The target was bacterial ribose 5-phosphate isomerase B, an enzyme that interconverts ribose 5-phosphate and ribulose 5-phosphate. Its site for the binder, a helical minibinder of 68 residues, comprised the face of a helix and the loops on either side.

Target sequence: MTENAHPILIGSDHAGYEMKEFIKQYLSQKNIPFEEAGTAQYDETDDYPLVAFKLAQKISSGEFQRGILLCGTGIGASIAANRVKGVRAALCSTPETARMSRLHNNSNVLVLGGRVTSREMVPQIINAWLEASFEGGRHQRRIEMLDSSGNIATH

Starting binder sequence: NITEEAKELMEAFKYIRKNNPDTRKGKTTDKEWEKKMKKVLKEIEKAEKKGKITQSEAERKVAKVALQ

Predicted starting complex, target first:
């Protein structure tokens, strides 16, 4: 099976649902391929950790390279996604933090708060995140510390 | 469909369980865990065919068992 040109995996809980639909329209208009983690249907009773775990697992396993995750403020979703080894979820509210998360932190999940992020800023945040590349160097050593910290568990 | 989403969530929990062994202390063995998950999937599939379950209900059933 021929792999698609790096589709973005996108998911949300109910609080991020409307922002997710907006972003899907934006990605479509820009001809950026994407797939959804979870159902396209609004479900006000869903639980943000579950969509975060589904999305994060697919990033961690390499099935997808990058993802966008939305919830109300983004805080809980960021916490949940970062529990999955190899995921570097960055909660960003500006193009600058999105750019820096790529340049310095090699973020592979962009997290947005659907209730707290201006719709006007969203295209700029996404563009900055998609266009920036990880700088490596001293930043790579720091990321390797993150990937190794799972071995600091109790004796 | 609802069953497929439940399977995807189950795979996520399986992955997390595999990569975080300390989360399993005092809990269900891997063999018993797999058996319970297969049973839950069958229940979800049957309920979906009857139109008697929502996706969030199915996923909460998976999560309840997965965290044992």
């Amino acid at each position: 099976m021929t792999e698609n040109a790096h589709p973005i995996l996108i998911g949300s809980d109910h609080a991020g649902y409307e922002m997710k639909e907006f972003i899907k329209q934006y990605l479509s208009q820009k001809n950026i391929p994407f797939e959804e983690a979870g159902t396209a249907q609004y479900d006000e009773t869903d639980d943000y950790p579950l969509v975060a775990f589904k999305l994060a697992q697919k990033i961690s396993s390499g099935e997808f390279q990058r993802g966008i995750l939305l919830c109300g403020t983004g805080i809980g979703a960021s916490i949940a996604a970062n529990r999955v080894k190899g995921v570097r979820a960055a909660l960003c509210s500006t193009p600058e933090t999105a750019r820096m998360s790529r340049l310095h932190n090699n973020s592979n999940v962009l997290v947005l708060g659907g209730r707290v992020t201006s719709r006007e800023m969203v295209p700029q945040i996404i563009n900055a995140w998609l266009e920036a590349s990880f700088e490596g160097g001293r930043h790579q050593r720091r990321i390797e510390m993150l990937d190794s910290s799972g071995n600091i568990a109790t004796h | 469909n609802i069953t497929e989403e439940a399977k995807e969530l189950m795979e996520a929990f399986k992955y997390i369980r595999k990569n975080n062994p300390d989360t399993r202390k005092g809990k269900t063995t891997d063999k018993e865990w797999e058996k319970k998950m297969k049973k839950v999937l069958k229940e979800i599939e049957k309920a979906e065919k009857k139109g008697k379950i929502t996706q969030s209900e199915a996923e909460r059933k998976v999560a309840k068992v997965a965290l044992q």

On the target, L50, F53 and V84 offered a hydrophobic surface, bordered by charged residues such as D47, K54 and K58. The binder met it with helices 1 and 3. All structures and outcomes here were computed, and none was measured. Each variant was compared with the reference, the best design so far, which at first was the starting binder.

## Variant 1: E5Q

With E5Q, predicted affinity fell. In helix 1 of the binder, E5 had rested against target G38 and formed a salt bridge with K54. Glutamine is similar in size but uncharged, and the variant could not be placed reliably on the target, suggesting that the charge mattered.

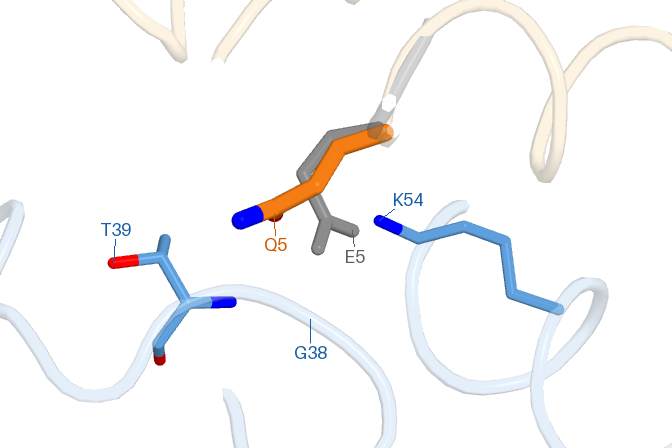
E5Q is overlaid on the earlier pose beside target G38, T39 and K54, with the old side chain gray, the new one orange and target residues blue. Here and below, any dashes link polar atoms that lie close in one sampled model; the text counts only contacts that most of the models share.

## Variant 2: L9M

The edit L9M was predicted to impair binding. L9, in helix 1, had nestled against target L50 and K54, whereas the methionine variant had no dependable binding mode. Methionine is also hydrophobic, but its longer, flexible chain may have fitted less well than branched leucine.

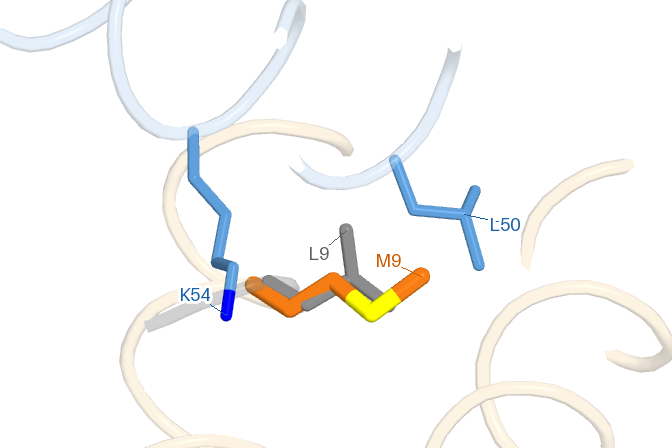
L9M is shown on the earlier pose with target L50 and K54.

## Variant 3: R60Q

R60Q ranked lower than the reference. From helix 3, arginine had formed a salt bridge with target D47 and a hydrogen bond to the backbone of T45. Glutamine lacks both the charge and the reach, which may explain why the binder's position became uncertain.

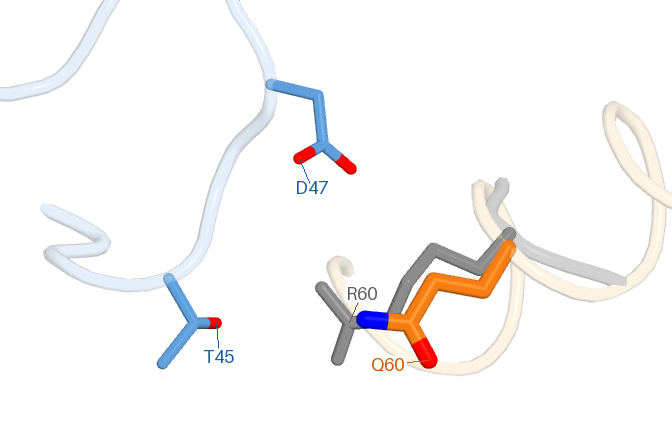
R60Q is laid onto the earlier pose near target T45 and D47.

## Variant 4: L9P

L9P was predicted to be damaging. No convincing complex emerged once the leucine touching target L50 and K54 was gone. Proline cannot donate a backbone hydrogen bond, so it probably disturbed helix 1 as well as offering less hydrophobic surface.

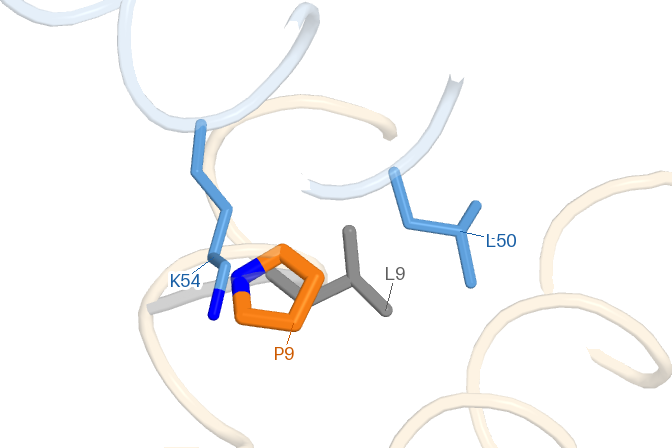
L9P appears on the earlier pose beside target L50 and K54.

## Variant 5: R24W

With R24W, predicted affinity rose, and this variant became the reference. Arginine in this binder loop had made no lasting contact, but tryptophan lay against target F53, plausibly because its broad ring suited an exposed aromatic surface. Elsewhere, binder Y15 gained contact with target S61 and hydrogen bonds to the backbones of S60 and S61, while binder A12 lost contact with F53.

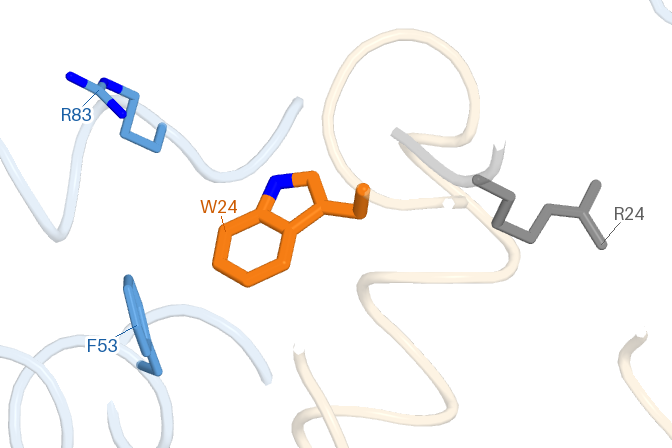
R24W is shown with target F53 and R83, the old binder laid onto the new pose.

## Variant 6: E5Q

E5Q, now made alongside W24, was predicted to impair binding. This time the complex could be inspected: glutamine still touched target G38, but the salt bridge to K54 became a hydrogen bond. A neutral partner for that lysine was apparently no substitute for a charged one.

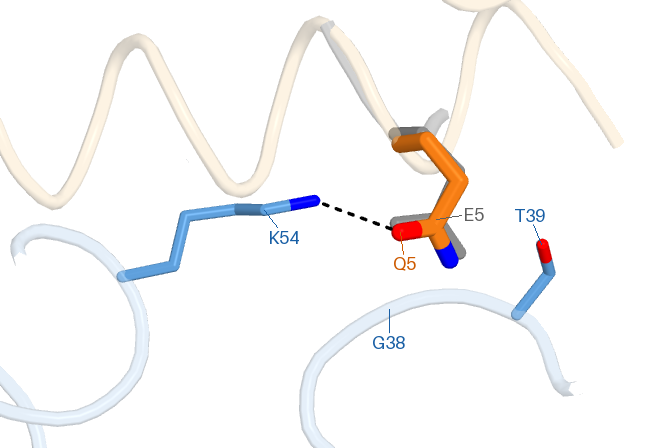
E5Q is seen beside target G38, T39 and K54.

## Variant 7: F13Y

F13Y ranked far lower than the reference. The phenylalanine in helix 1 had touched target L50 and F53, and tyrosine left the binder without a reliable placement. Its only addition is a hydroxyl, which may have been too polar or too bulky for this hydrophobic patch.

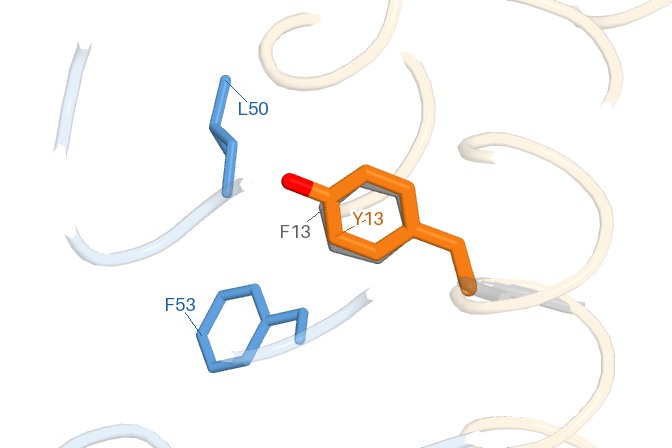
F13Y is overlaid on the earlier pose with target L50 and F53.

## Variant 8: E5L

Predicted affinity fell sharply with E5L. Leucine could offer target K54 neither glutamate's salt bridge nor glutamine's hydrogen bond, and no trustworthy complex was found. Together with E5Q, this pointed to a preference for negative charge at binder position 5.

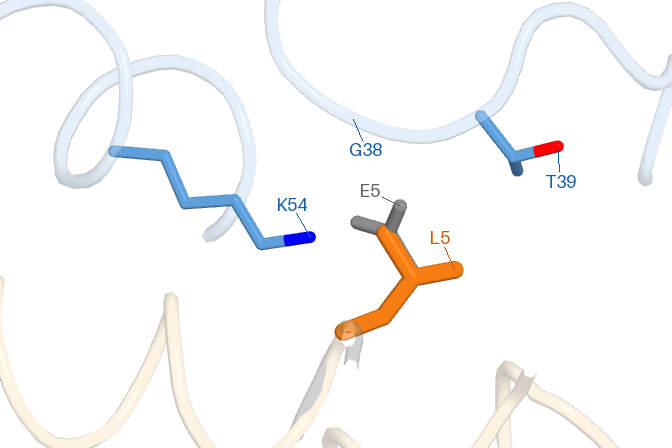
E5L is placed on the earlier pose near target G38, T39 and K54.

## Variant 9: A66G

A66G was predicted to be advantageous and joined W24 in the reference. Neither residue at this helix 3 position made steady contact with the target, although binder S56 gained packing against target T45. The contacts did not clearly explain the gain.

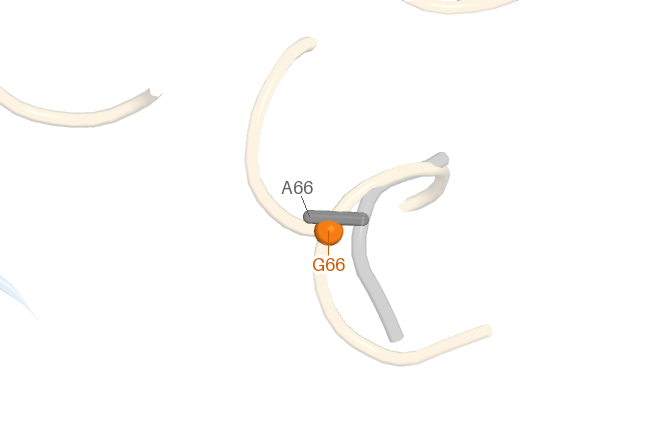
A66G is shown with no target residue close enough to draw.

## Variant 10: N1Q

N1Q left predicted affinity about the same and was not kept. Neither amide side chain at the binder's amino terminus engaged the target consistently, so the extra length presumably had little to act on.

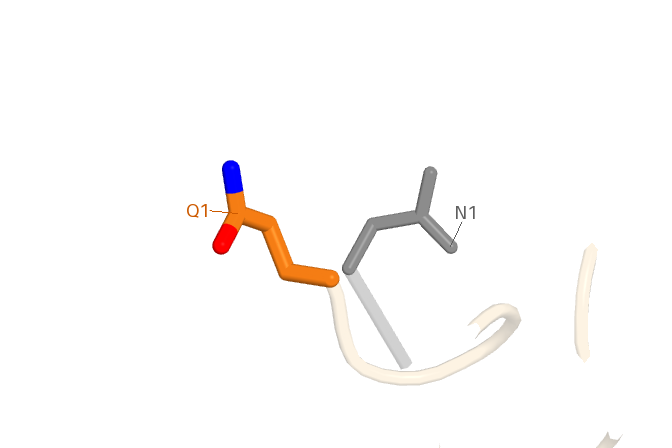
N1Q is pictured without target residues, none being nearby.

## Variant 11: N20Q

With N20Q, the modelled interface improved greatly, and the edit entered the reference beside W24 and G66. Asparagine in this binder loop had hydrogen-bonded to the backbone of target K85. Glutamine kept that bond, added another to the backbone of R83 and settled against V84 and K85. One extra methylene seemingly gave the amide the reach it needed.

Binder Q55 also gained a hydrogen bond to target T39, while binder F13 and I16 lost contact with target L50 and F53, respectively.

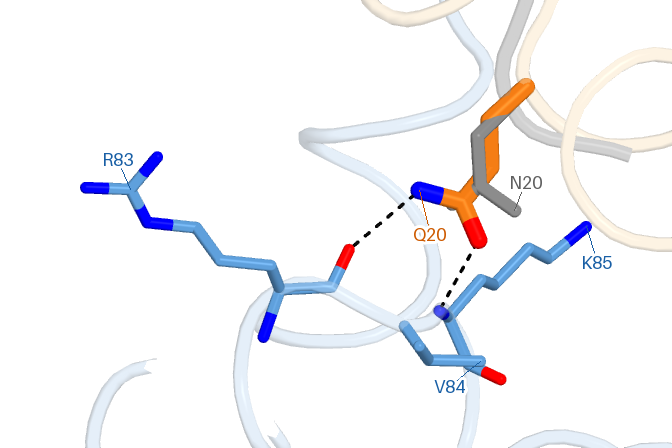
N20Q is shown next to target R83, V84 and K85.

## Variant 12: A63K

A63K was predicted to be severely damaging. The small alanine in helix 3 had sat against target L50, and with lysine the binder's placement was doubtful. A long, charged side chain probably could not be accommodated at this close hydrophobic contact.

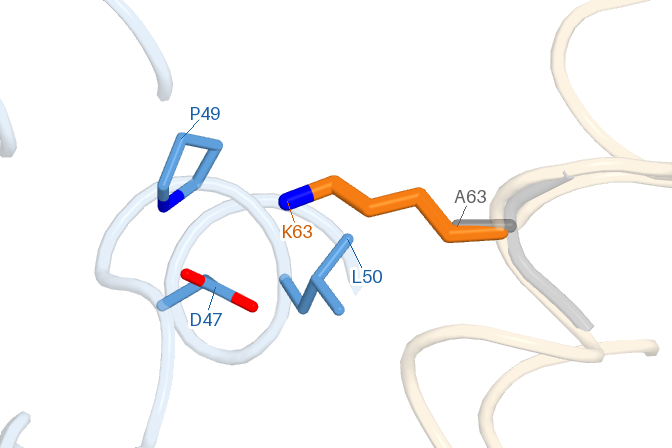
A63K is laid onto the earlier pose with target D47, P49 and L50.

## Variant 13: L9E

The modelled interface deteriorated markedly with L9E. Glutamate only grazed target L50 and K54, where leucine had packed, and the binder shifted. Although a lysine was nearby, the position apparently called for nonpolar packing rather than another negative charge.

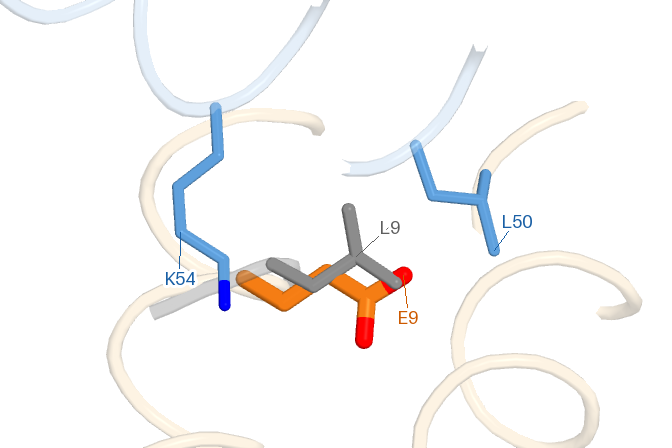
L9E appears alongside target L50 and K54.

## Variant 14: E8R

E8R was predicted to impair binding strongly. Glutamate in helix 1 had formed a salt bridge with target K58, while arginine gave no credible arrangement of the two proteins. Reversing the charge likely turned attraction into repulsion.

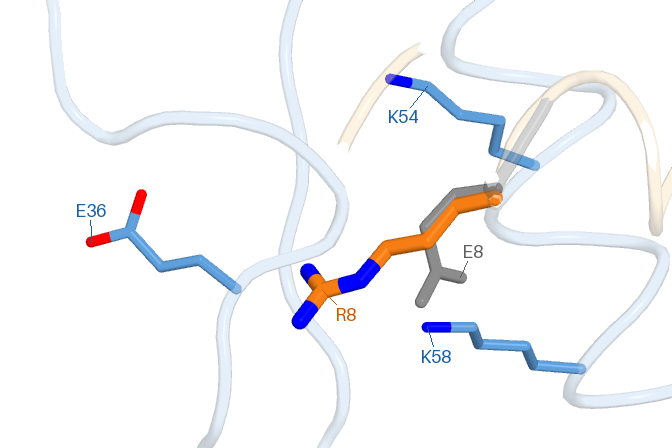
E8R is overlaid on the earlier pose near target E36, K54 and K58.

## Variant 15: Q20M

After Q20M, predicted affinity fell steeply. Methionine roughly matches glutamine in length but cannot donate its hydrogen bonds to the backbone of target R83 and K85, and the complex became uncertain. Reach alone therefore seemed insufficient without the amide.

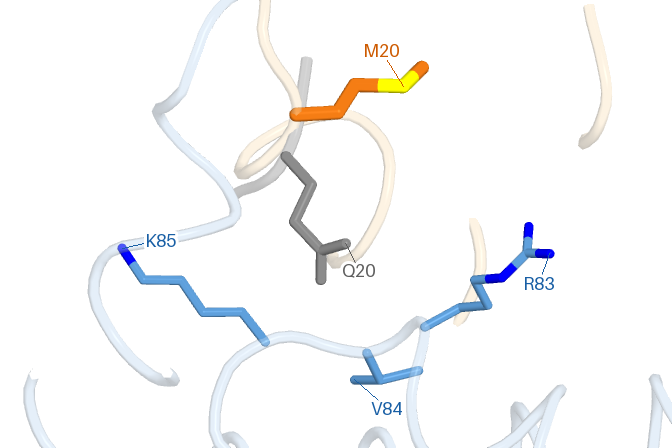
Q20M is pictured with target R83, V84 and K85.

## Variant 16: E11I

E11I was predicted to be tolerated, ranking about level with the reference, which stayed unchanged. Glutamate at this helix 1 position had no steady target partner, and isoleucine merely brushed target Q57. It probably buried too little surface to matter.

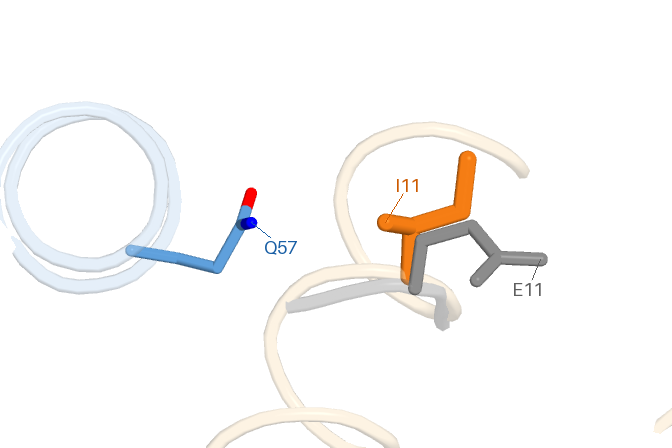
E11I is shown near target Q57.

## Variant 17: Q55T

Q55T made little difference to predicted binding and was not carried forward. Glutamine in helix 3 had touched and hydrogen-bonded to target T39, whereas the shorter threonine only skimmed D43. Binder I16 gained contact with target Q57, so either that compensated or the T39 contact had contributed little.

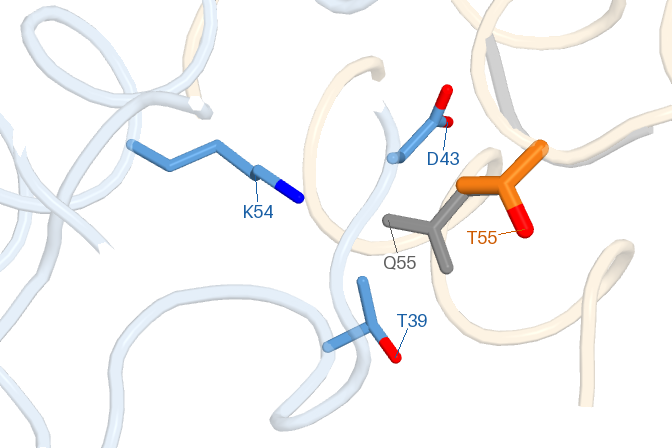
Q55T is seen with target T39, D43 and K54.

## Variant 18: Y15W

Y15W ranked much lower than the reference. Tryptophan in helix 1 still lay against target Q57, S60 and S61, but tyrosine's hydrogen bonds to the side chain and backbone of S60 disappeared. Binder Q55 also lost its hydrogen bond to target T39, while binder I16 gained contact with Q57. Aromatic packing apparently could not replace the tyrosine hydroxyl.

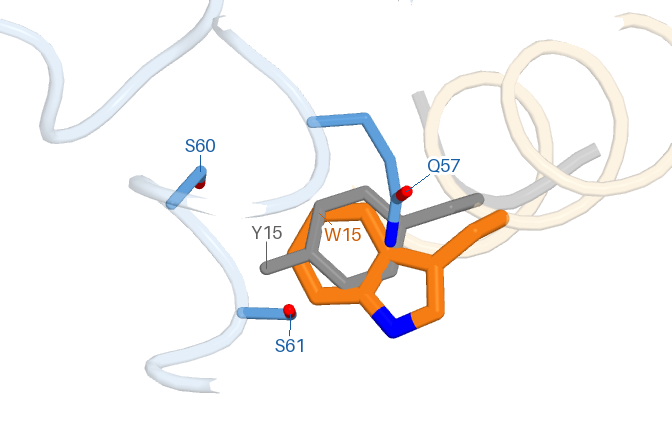
Y15W is shown beside target Q57, S60 and S61.

## The final design

The best design carried R24W/A66G/N20Q. It ranked far higher than the starting binder, and its interface was predicted with confidence.

Final binder sequence: NITEEAKELMEAFKYIRKNQPDTWKGKTTDKEWEKKMKKVLKEIEKAEKKGKITQSEAERKVAKVGLQ

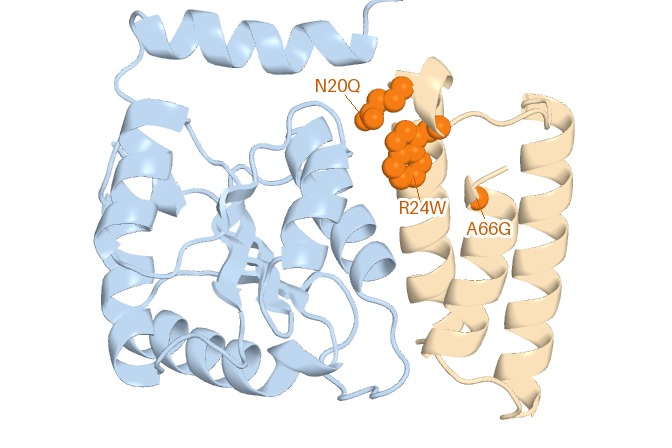
The whole final complex is shown with the target pale blue, the binder pale orange and the side chains that differ from the start as orange spheres.

## What this target wants from a binder

The predictions favored a closely fitted hydrophobic center, with binder L9 and a small A63 against target L50, and aromatic F13 and W24 against target F53. Around it they favored complementary charges: acidic binder residues at positions 5 and 8 for target K54 and K58, and arginine at 60 for target D47. Binder A12, I16, S56 and E59 also made contacts but were never varied.

At the edge, the preferred side chains combined packing with well-placed hydrogen bonds, as binder Y15 did at target S60 and binder Q20 did at the backbone of target R83 and K85. Glycine was favored at binder position 66 for no clear reason, while positions 1, 11 and 55 each tolerated the one edit tried.

The predictions argued against neutralizing or reversing the tested salt bridges, putting charge or a hydroxyl into the hydrophobic center, exchanging L9 for methionine or proline, and giving up the hydrogen bonds at binder positions 15 and 20.